# Changing an antibody Fv against thioredoxin

Target, thioredoxin: MIIRVLGTGCPKCKKTYENVKKAVEELGIDAEILKVEDIDKISEWIMLTPGVVFDNVVVFEGKVPTVEEIKRELKKYLEKKD

Starting Fv, numbered sequentially along each chain: VH: QVQLVQSGAEVKKPGSSVKVSCKASGGIVRNFNISWVRQAPGQGLEWMGWINPARGSTNYAQKFQGRVIITADESSNTAYMELNSLKSEDTAVYYCAKRWSPLDDDYEDYPPGALHIWGQGTMVTVSS VL: DIVLTQTPLSLPVSLGDQASISCRSSQSFLYSNSSSSLHWYLQKPGQSPKLLIYKVSNRFSGVPDRFSGSGSGTDFTLKISRVEAEDLGVYFCSQLSEYLQRTFGAGTKLELK

Modelled complex:
Amino acid sequence: MIIRVLGTGCPKCKKTYENVKKAVEELGIDAEILKVEDIDKISEWIMLTPGVVFDNVVVFEGKVPTVEEIKRELKKYLEKKD
Amino acid sequence: QVQLVQSGAEVKKPGSSVKVSCKASGGIVRNFNISWVRQAPGQGLEWMGWINPARGSTNYAQKFQGRVIITADESSNTAYMELNSLKSEDTAVYYCAKRWSPLDDDYEDYPPGALHIWGQGTMVTVSS
Amino acid sequence: DIVLTQTPLSLPVSLGDQASISCRSSQSFLYSNSSSSLHWYLQKPGQSPKLLIYKVSNRFSGVPDRFSGSGSGTDFTLKISRVEAEDLGVYFCSQLSEYLQRTFGAGTKLELK
């Protein structure tokens, strides 16, 4: 799966990326984590930074999600994919 | 071809509210990011905010925060901008505009971040 | 907030002249890549604005090749190699901030001498 972290690389965006990376690692999920830092491309997905997208589904917008919040949403997303 | 058609001109008194509509055709408003931009007579363009109708997410310009409400109604395929507590300084033409919104990852064929389709504008006059 | 400063505010020309319009952004994109969210619009009298150039230098569909955009960082330029009557109107630059706020420049009126 592809996970996009949407943000310009500000401190909130960096923390979001770290938390996503940790959540993926703790669940042992095979995922490619991409940073999206082009503001015009970010604005295609969200109205407020930072954001997190699972494949084509925006799961977080305008907050820094915790590792546990990301893990919960990952489990939920992967179950629906079945 | 996507088109945006706005409601007609309005004359309002100070302290009242206005709600301008922006009806989409040739596409589904749920799939659009809709901006509202105004232009006072003889003045430049002023961005007011935008909406992602699918998520119901909004982002408002700081100047209008607390006075503007941007919404979308999927059943009528229409976006709305409501401006409250009107003053004479709010006399302007109000435009809705949509950015290019491809859902695939081929970005070479579209203008990311740009407003490429505009409504015809709605004149709102605020006078006592 | 971003402030976009356009110069000149009025640009009188003769048909066939070259024209050059400047846009300076108060925003430094400290965290983003070098791609700039700088767009140009043309508004003719009594009409809605129309997209002309997106992301600094890309001509939108149907825009003649006499229009070119350039710039980087905070300084951007729109050039018209040979002004035609249909090019007259007000030109606006526009940019998204790192907080997804859009701003327009004050406009440059391209008009006949």

All structures and binding outcomes here are computed predictions, not measurements.

## Trial 1: light-chain Y31->F/S32->Q/H39->E

What do these CDR-L1 changes do to the starting design?

Prediction: The variant binds far more weakly and cannot be placed reliably. Originally, Y31 rests against the target's T8–C10 loop, S32 grazes target T8 and E37, and H39 brushes target D40. A glutamate beside that aspartate may be repelled, though no change is tested alone.

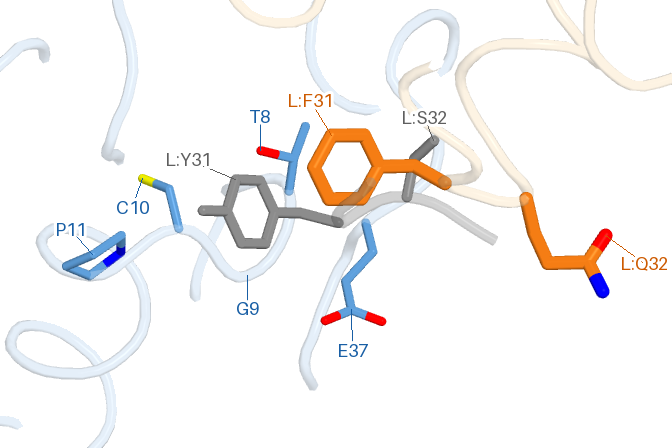
Light-chain Y31->F/S32->Q laid onto the earlier pose near target T8–P11 and E37, with old side chains gray, new ones orange and target residues blue. Only one of the repeated predictions is pictured each time, with dashes for its possible hydrogen bonds; the text follows the consensus of the predictions, so the two can differ.

## Trial 2: heavy-chain R55->S/Y107->E and light-chain F29->I

How does the design respond to changes across CDR-H2, CDR-H3 and CDR-L1?

Prediction: Binding stays about the same, so the starting design is kept. Serine gives up R55's salt bridge to target E61 and its contacts with V58. Position 107 makes no lasting contact either way, and position 29 loses a faint touch on target I39. New packing on target M47, L48 and E37 may compensate.

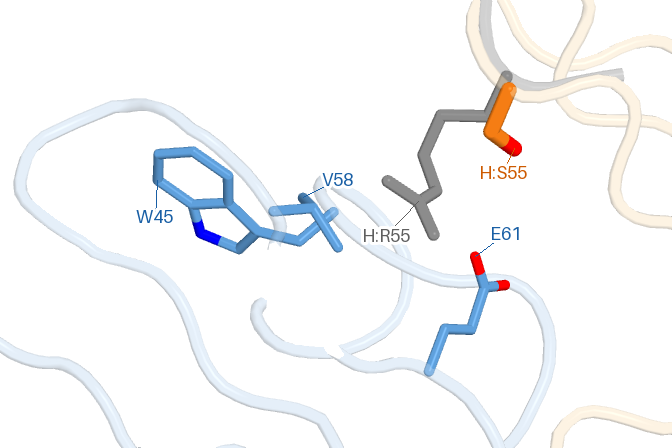
Heavy-chain R55->S with target W45, V58 and E61.

## Trial 3: heavy-chain P112->G and light-chain L96->N

What follows from glycine in CDR-H3 and asparagine in CDR-L3?

Prediction: Much weaker binding, with an uncertain pose. P112 lies lightly against target D40 and E44, while L96 packs on target I39. Glycine could loosen its loop, and polar asparagine is a poor partner for isoleucine.

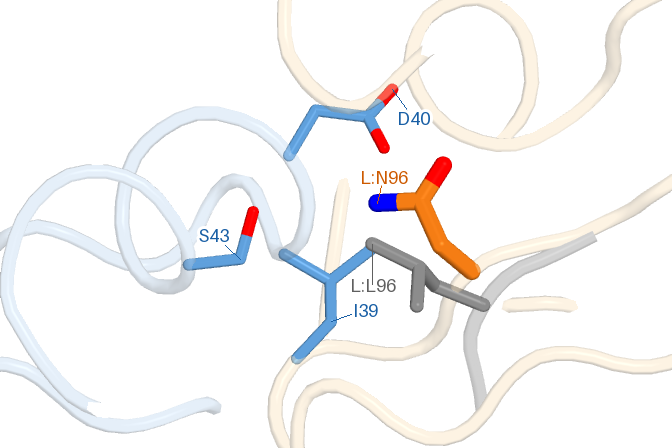
Light-chain L96->N laid onto the earlier pose beside target I39, D40 and S43.

## Trial 4: light-chain S35->L/L96->Y

How do larger side chains fare in CDR-L1 and CDR-L3?

Prediction: This variant binds far more weakly and finds no dependable position. S35 has no regular target contact to lose. Tyrosine may be too bulky for L96's place against target I39, although the new leucine could also contribute.

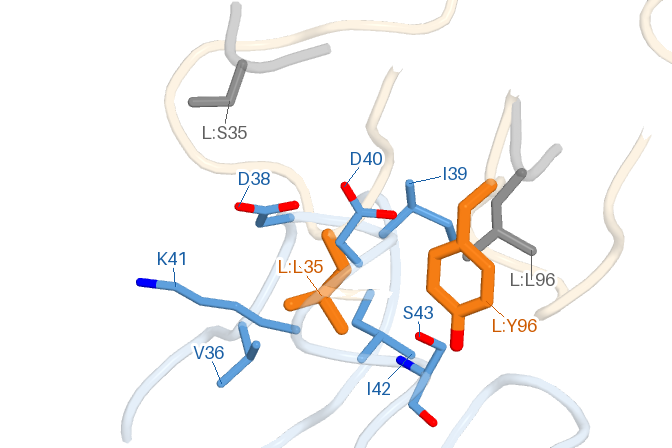
Light-chain S35->L/L96->Y laid onto the earlier pose near target V36 and D38–S43.

## Trial 5: light-chain L96->K

What does lysine do at this CDR-L3 position?

Prediction: The Fv binds more weakly, and its placement is doubtful. Despite the nearby acidic target D40, lysine does not replace leucine well, suggesting that packing on target I39 calls for a nonpolar side chain.

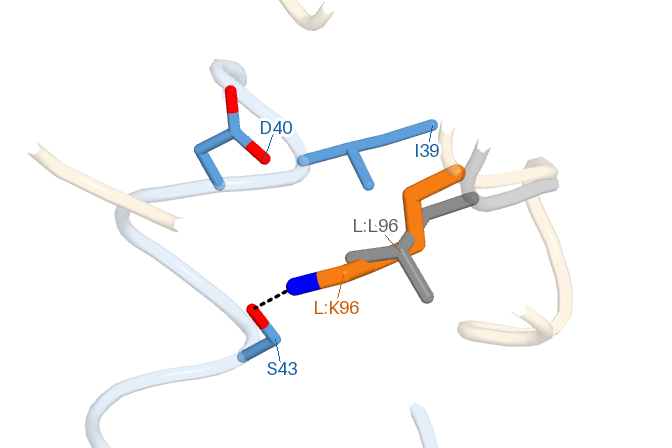
Light-chain L96->K with target I39, D40 and S43.

## Trial 6: heavy-chain R99->Y and light-chain L96->D

What happens with tyrosine in CDR-H3 and aspartate in CDR-L3?

Prediction: Binding weakens greatly, and no clear pose emerges. In the starting design, R99 hydrogen-bonds to target S43 and the D40 backbone, and packs on S43 and E44. Aspartate at 96 would bring negative charge beside target I39 and D40, so the loss need not come from removing arginine.

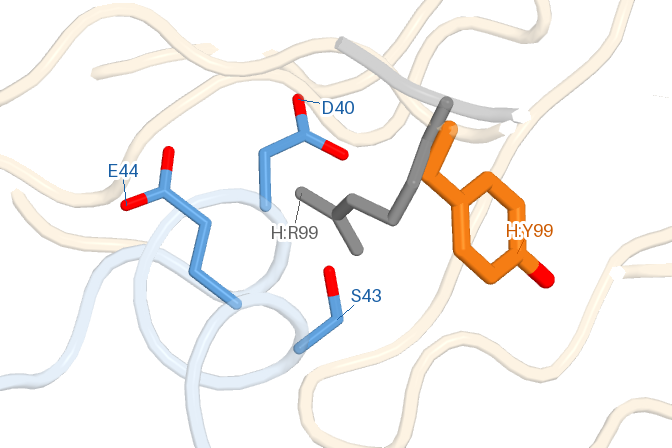
Heavy-chain R99->Y laid onto the earlier pose beside target D40, S43 and E44.

## Trial 7: heavy-chain W50->S/S57->T

What comes of these substitutions in CDR-H2?

Prediction: The variant binds far more tightly and becomes the best design so far. Serine keeps W50's packing on target M47 but not on S43. Threonine retains the hydrogen bond to target E61 and extends its packing from M47 to L48 and E61. Light-chain Y31 gains a backbone hydrogen bond with target G9. Removing the bulky ring may let the target settle better, but the changes are not separated.

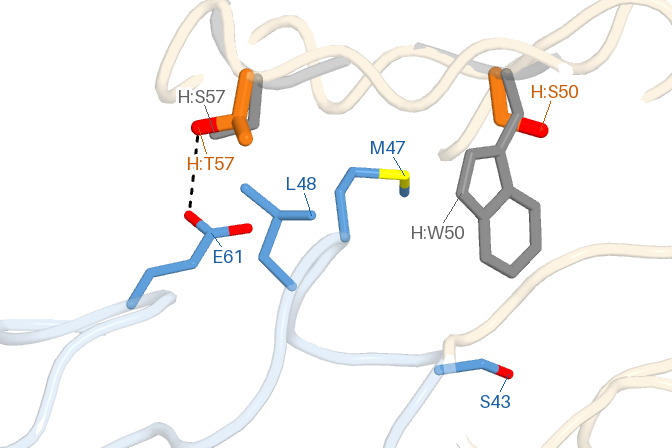
Heavy-chain W50->S/S57->T with target S43, M47, L48 and E61.

## Trial 8: light-chain L100->R

How does arginine fare here in CDR-L3?

Prediction: Far weaker binding than the best design so far, without a trustworthy pose. L100 nestles among target I39, I42 and S43 in the helix and I46–T49 in the following loop. This largely hydrophobic patch probably cannot accommodate a long, charged side chain.

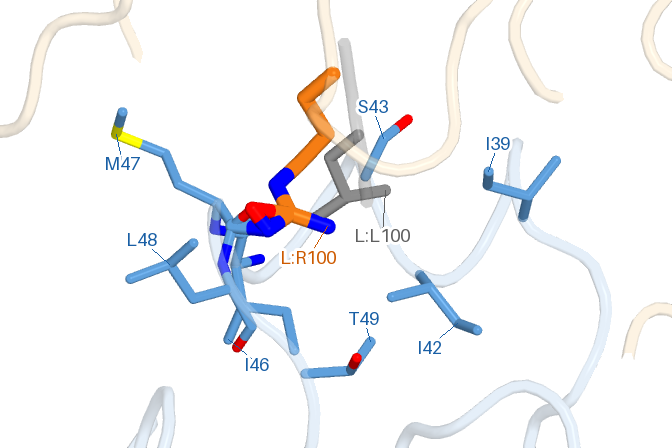
Light-chain L100->R with target I39, I42, S43 and I46–T49.

## Trial 9: light-chain S37->I/L100->G

What about isoleucine in CDR-L1 with glycine in CDR-L3?

Prediction: The Fv binds much more weakly, its position unresolved. Isoleucine lacks the hydroxyl with which S37 can hydrogen-bond to target D40, and glycine would leave L100's hydrophobic patch unfilled. Either loss could matter.

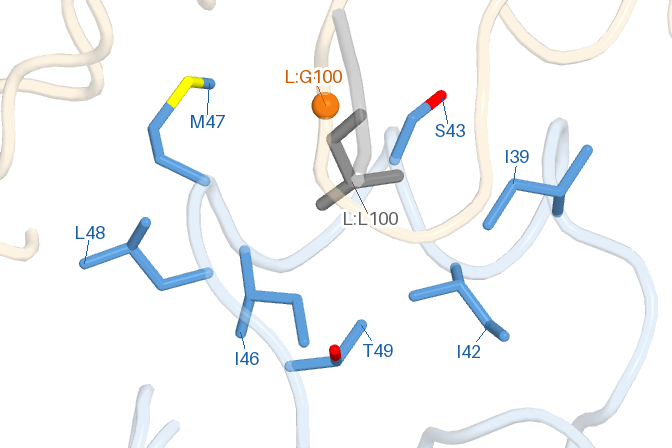
Light-chain L100->G laid onto the earlier pose beside target I39, I42, S43 and I46–T49.

## Trial 10: heavy-chain T58->G and light-chain S34->P

What is the effect of glycine in CDR-H2 and proline in CDR-L1?

Prediction: Binding is weaker. The old residues only graze the target, T58 at M47 and S34 at D38; glycine brushes L48 and proline makes no lasting contact. Altered loop shapes may explain why light-chain S37 loses its hydrogen bond to target D40 and light-chain L96 displaces L100 on target I39.

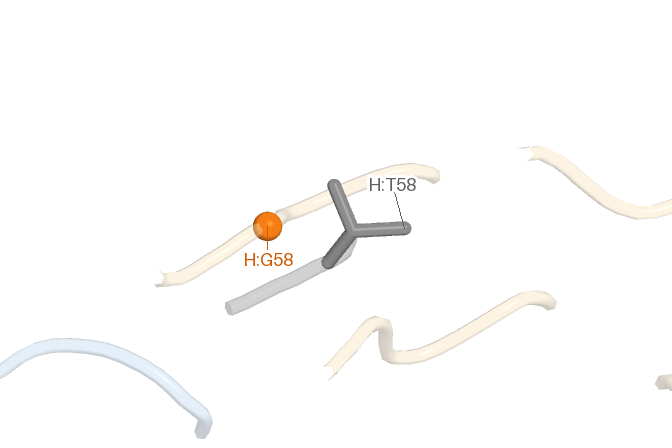
Heavy-chain T58->G, with no target residue close enough to draw.

## Trial 11: heavy-chain T57->S/R99->N and light-chain Q101->L

What happens when serine returns to CDR-H2 and both CDR3 loops change?

Prediction: This combination binds more tightly and is now the best design so far. S57 keeps its packing on target M47 and hydrogen bond to E61. N99 only brushes target S43, where arginine packed and bonded to the backbone. Position 101 has no steady contact before or after. Light-chain L96 gains packing on target I39 and D40, perhaps helping, but no single change can take the credit.

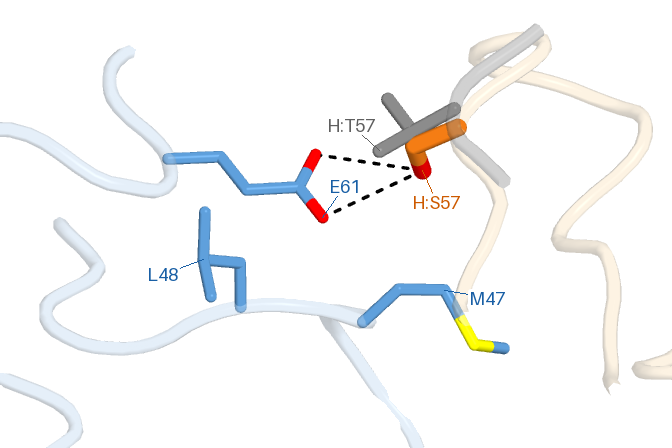
Heavy-chain T57->S with target M47, L48 and E61.

## Trial 12: heavy-chain N99->S

What does a still smaller side chain do at this CDR-H3 position?

Prediction: Binding tightens, making this the best design so far. Serine loses even asparagine's slight touch on target S43. Heavy-chain R55 shifts its backbone hydrogen bond from target V58 to W45, which heavy-chain N52 releases. These contacts do not clearly explain the gain; less crowding beside the helix is one possibility.

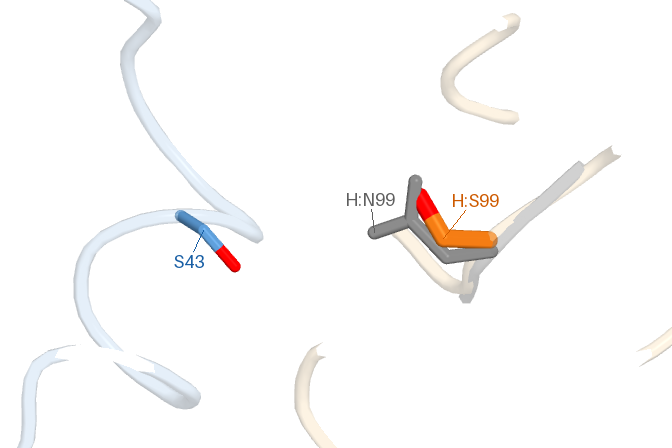
Heavy-chain N99->S beside target S43.

## Trial 13: heavy-chain S57->Y/Y110->H and light-chain S37->R

How do these changes in CDR-H2, CDR-H3 and CDR-L1 fare together?

Prediction: They make the Fv bind far more weakly. Y57 packs on target M47 and E61 but loses the E61 hydrogen bond. H110 still bonds to target E44 without packing on it. R37 lies against target I39 instead of bonding to D40. Small hydroxyl side chains may suit these acidic partners better at 57 and 37.

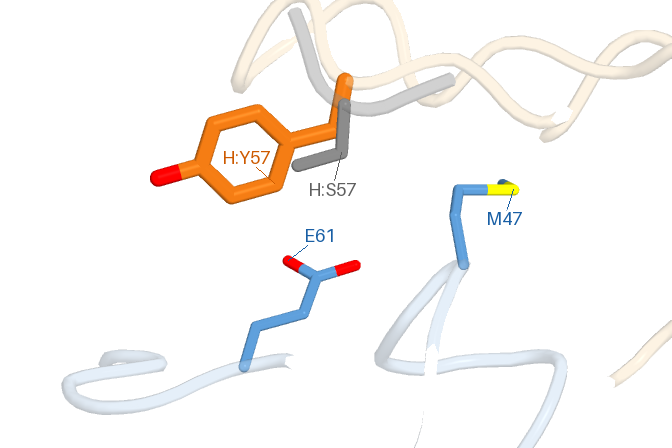
Heavy-chain S57->Y with target M47 and E61.

## Trial 14: heavy-chain N33->Y

What does an aromatic ring do in CDR-H1?

Prediction: Binding is much weaker. N33 hydrogen-bonds to the backbone of target S43 and E44 and packs on M47. Tyrosine bonds to the E44 and W45 backbone instead and adds packing on E44. Its bulk may shift the target, since light-chain K55 loses its salt bridge to target D40 and light-chain L96 its packing there.

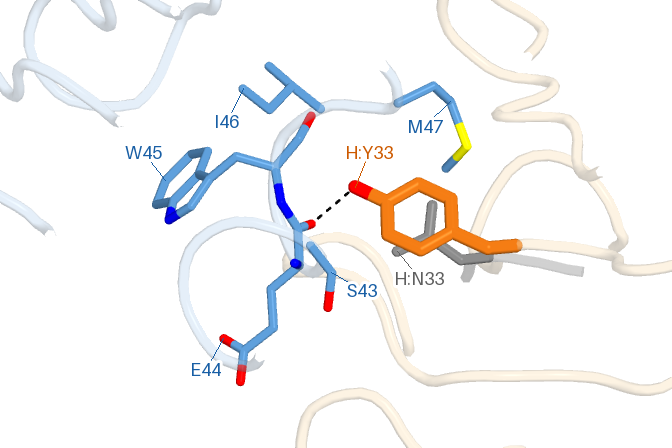
Heavy-chain N33->Y with target S43–M47.

## Trial 15: heavy-chain T58->P and light-chain S37->G

What follows from proline in CDR-H2 and glycine in CDR-L1?

Prediction: The variant binds far more weakly. Position 58 loses its light touch on target M47, and G37 bonds to target D40 through its own backbone. Heavy-chain S57 leaves M47 and light-chain L100 leaves target I39. Other light-chain residues move onto I39, apparently without making up the loss.

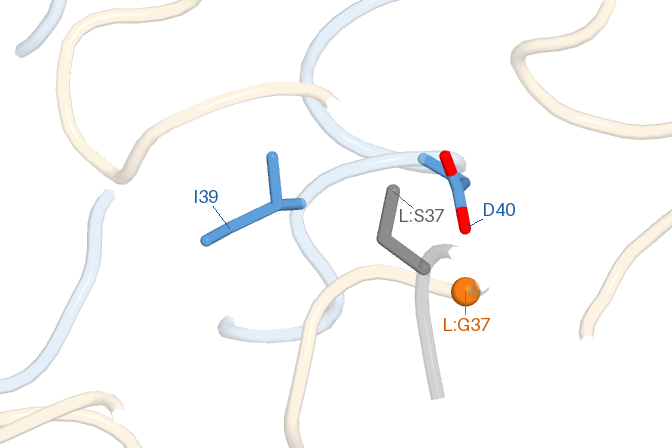
Light-chain S37->G with target I39 and D40.

## Trial 16: light-chain Y31->D

How does aspartate compare with tyrosine in CDR-L1?

Prediction: Binding is essentially unchanged, and Y31 stays. Tyrosine packs on target G9, C10 and P11, whereas aspartate merely grazes T8. The ring's contacts therefore seem to contribute little.

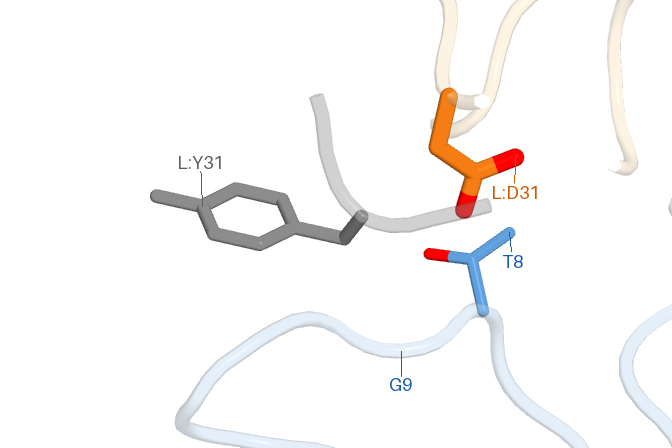
Light-chain Y31->D near target T8 and G9, with the old binder laid onto the new pose.

## The final design and what thioredoxin wants

The best design overall comes from trial 12 and carries heavy-chain W50->S/R99->S and light-chain Q101->L. It is predicted to bind far more tightly than the start, with a confidently modelled interface.

Final Fv: VH: QVQLVQSGAEVKKPGSSVKVSCKASGGIVRNFNISWVRQAPGQGLEWMGSINPARGSTNYAQKFQGRVIITADESSNTAYMELNSLKSEDTAVYYCAKSWSPLDDDYEDYPPGALHIWGQGTMVTVSS VL: DIVLTQTPLSLPVSLGDQASISCRSSQSFLYSNSSSSLHWYLQKPGQSPKLLIYKVSNRFSGVPDRFSGSGSGTDFTLKISRVEAEDLGVYFCSQLSEYLLRTFGAGTKLELK

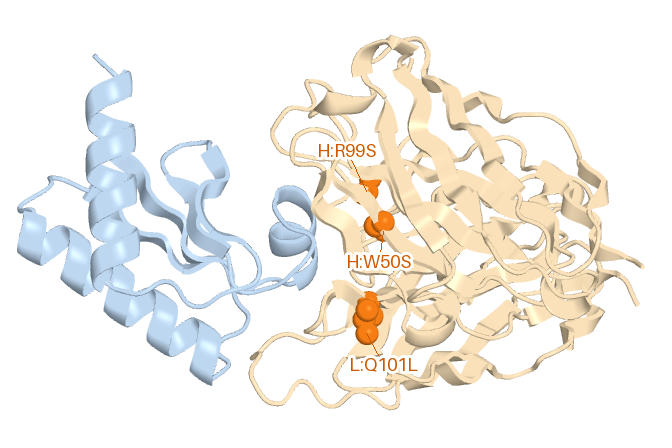
The final complex, with the target pale blue, the binder pale orange and side chains that differ from the start as orange spheres.

The predictions favor a binder centered on the target's I39–W45 helix and I46–T49 loop. Leucine suits light-chain 100 in the hydrophobic patch and light-chain 96 against I39. The acidic residues take polar partners: light-chain S37, H39 and K55 at target D40, heavy-chain Y110 at E44, and heavy-chain S57 at E61. Compact heavy-chain N33 suits the backbone at the helix's end.

The modelled results also favor serine at heavy-chain 99 and, less directly, at 50, even with fewer contacts. Light-chain Y31 appears replaceable, as perhaps does heavy-chain R55. The predictions argue against charge at light-chain 96 or 100 and a bulky ring at heavy-chain 33. Glycine or proline substitutions in the loops also warrant caution, though these are tested only in combinations.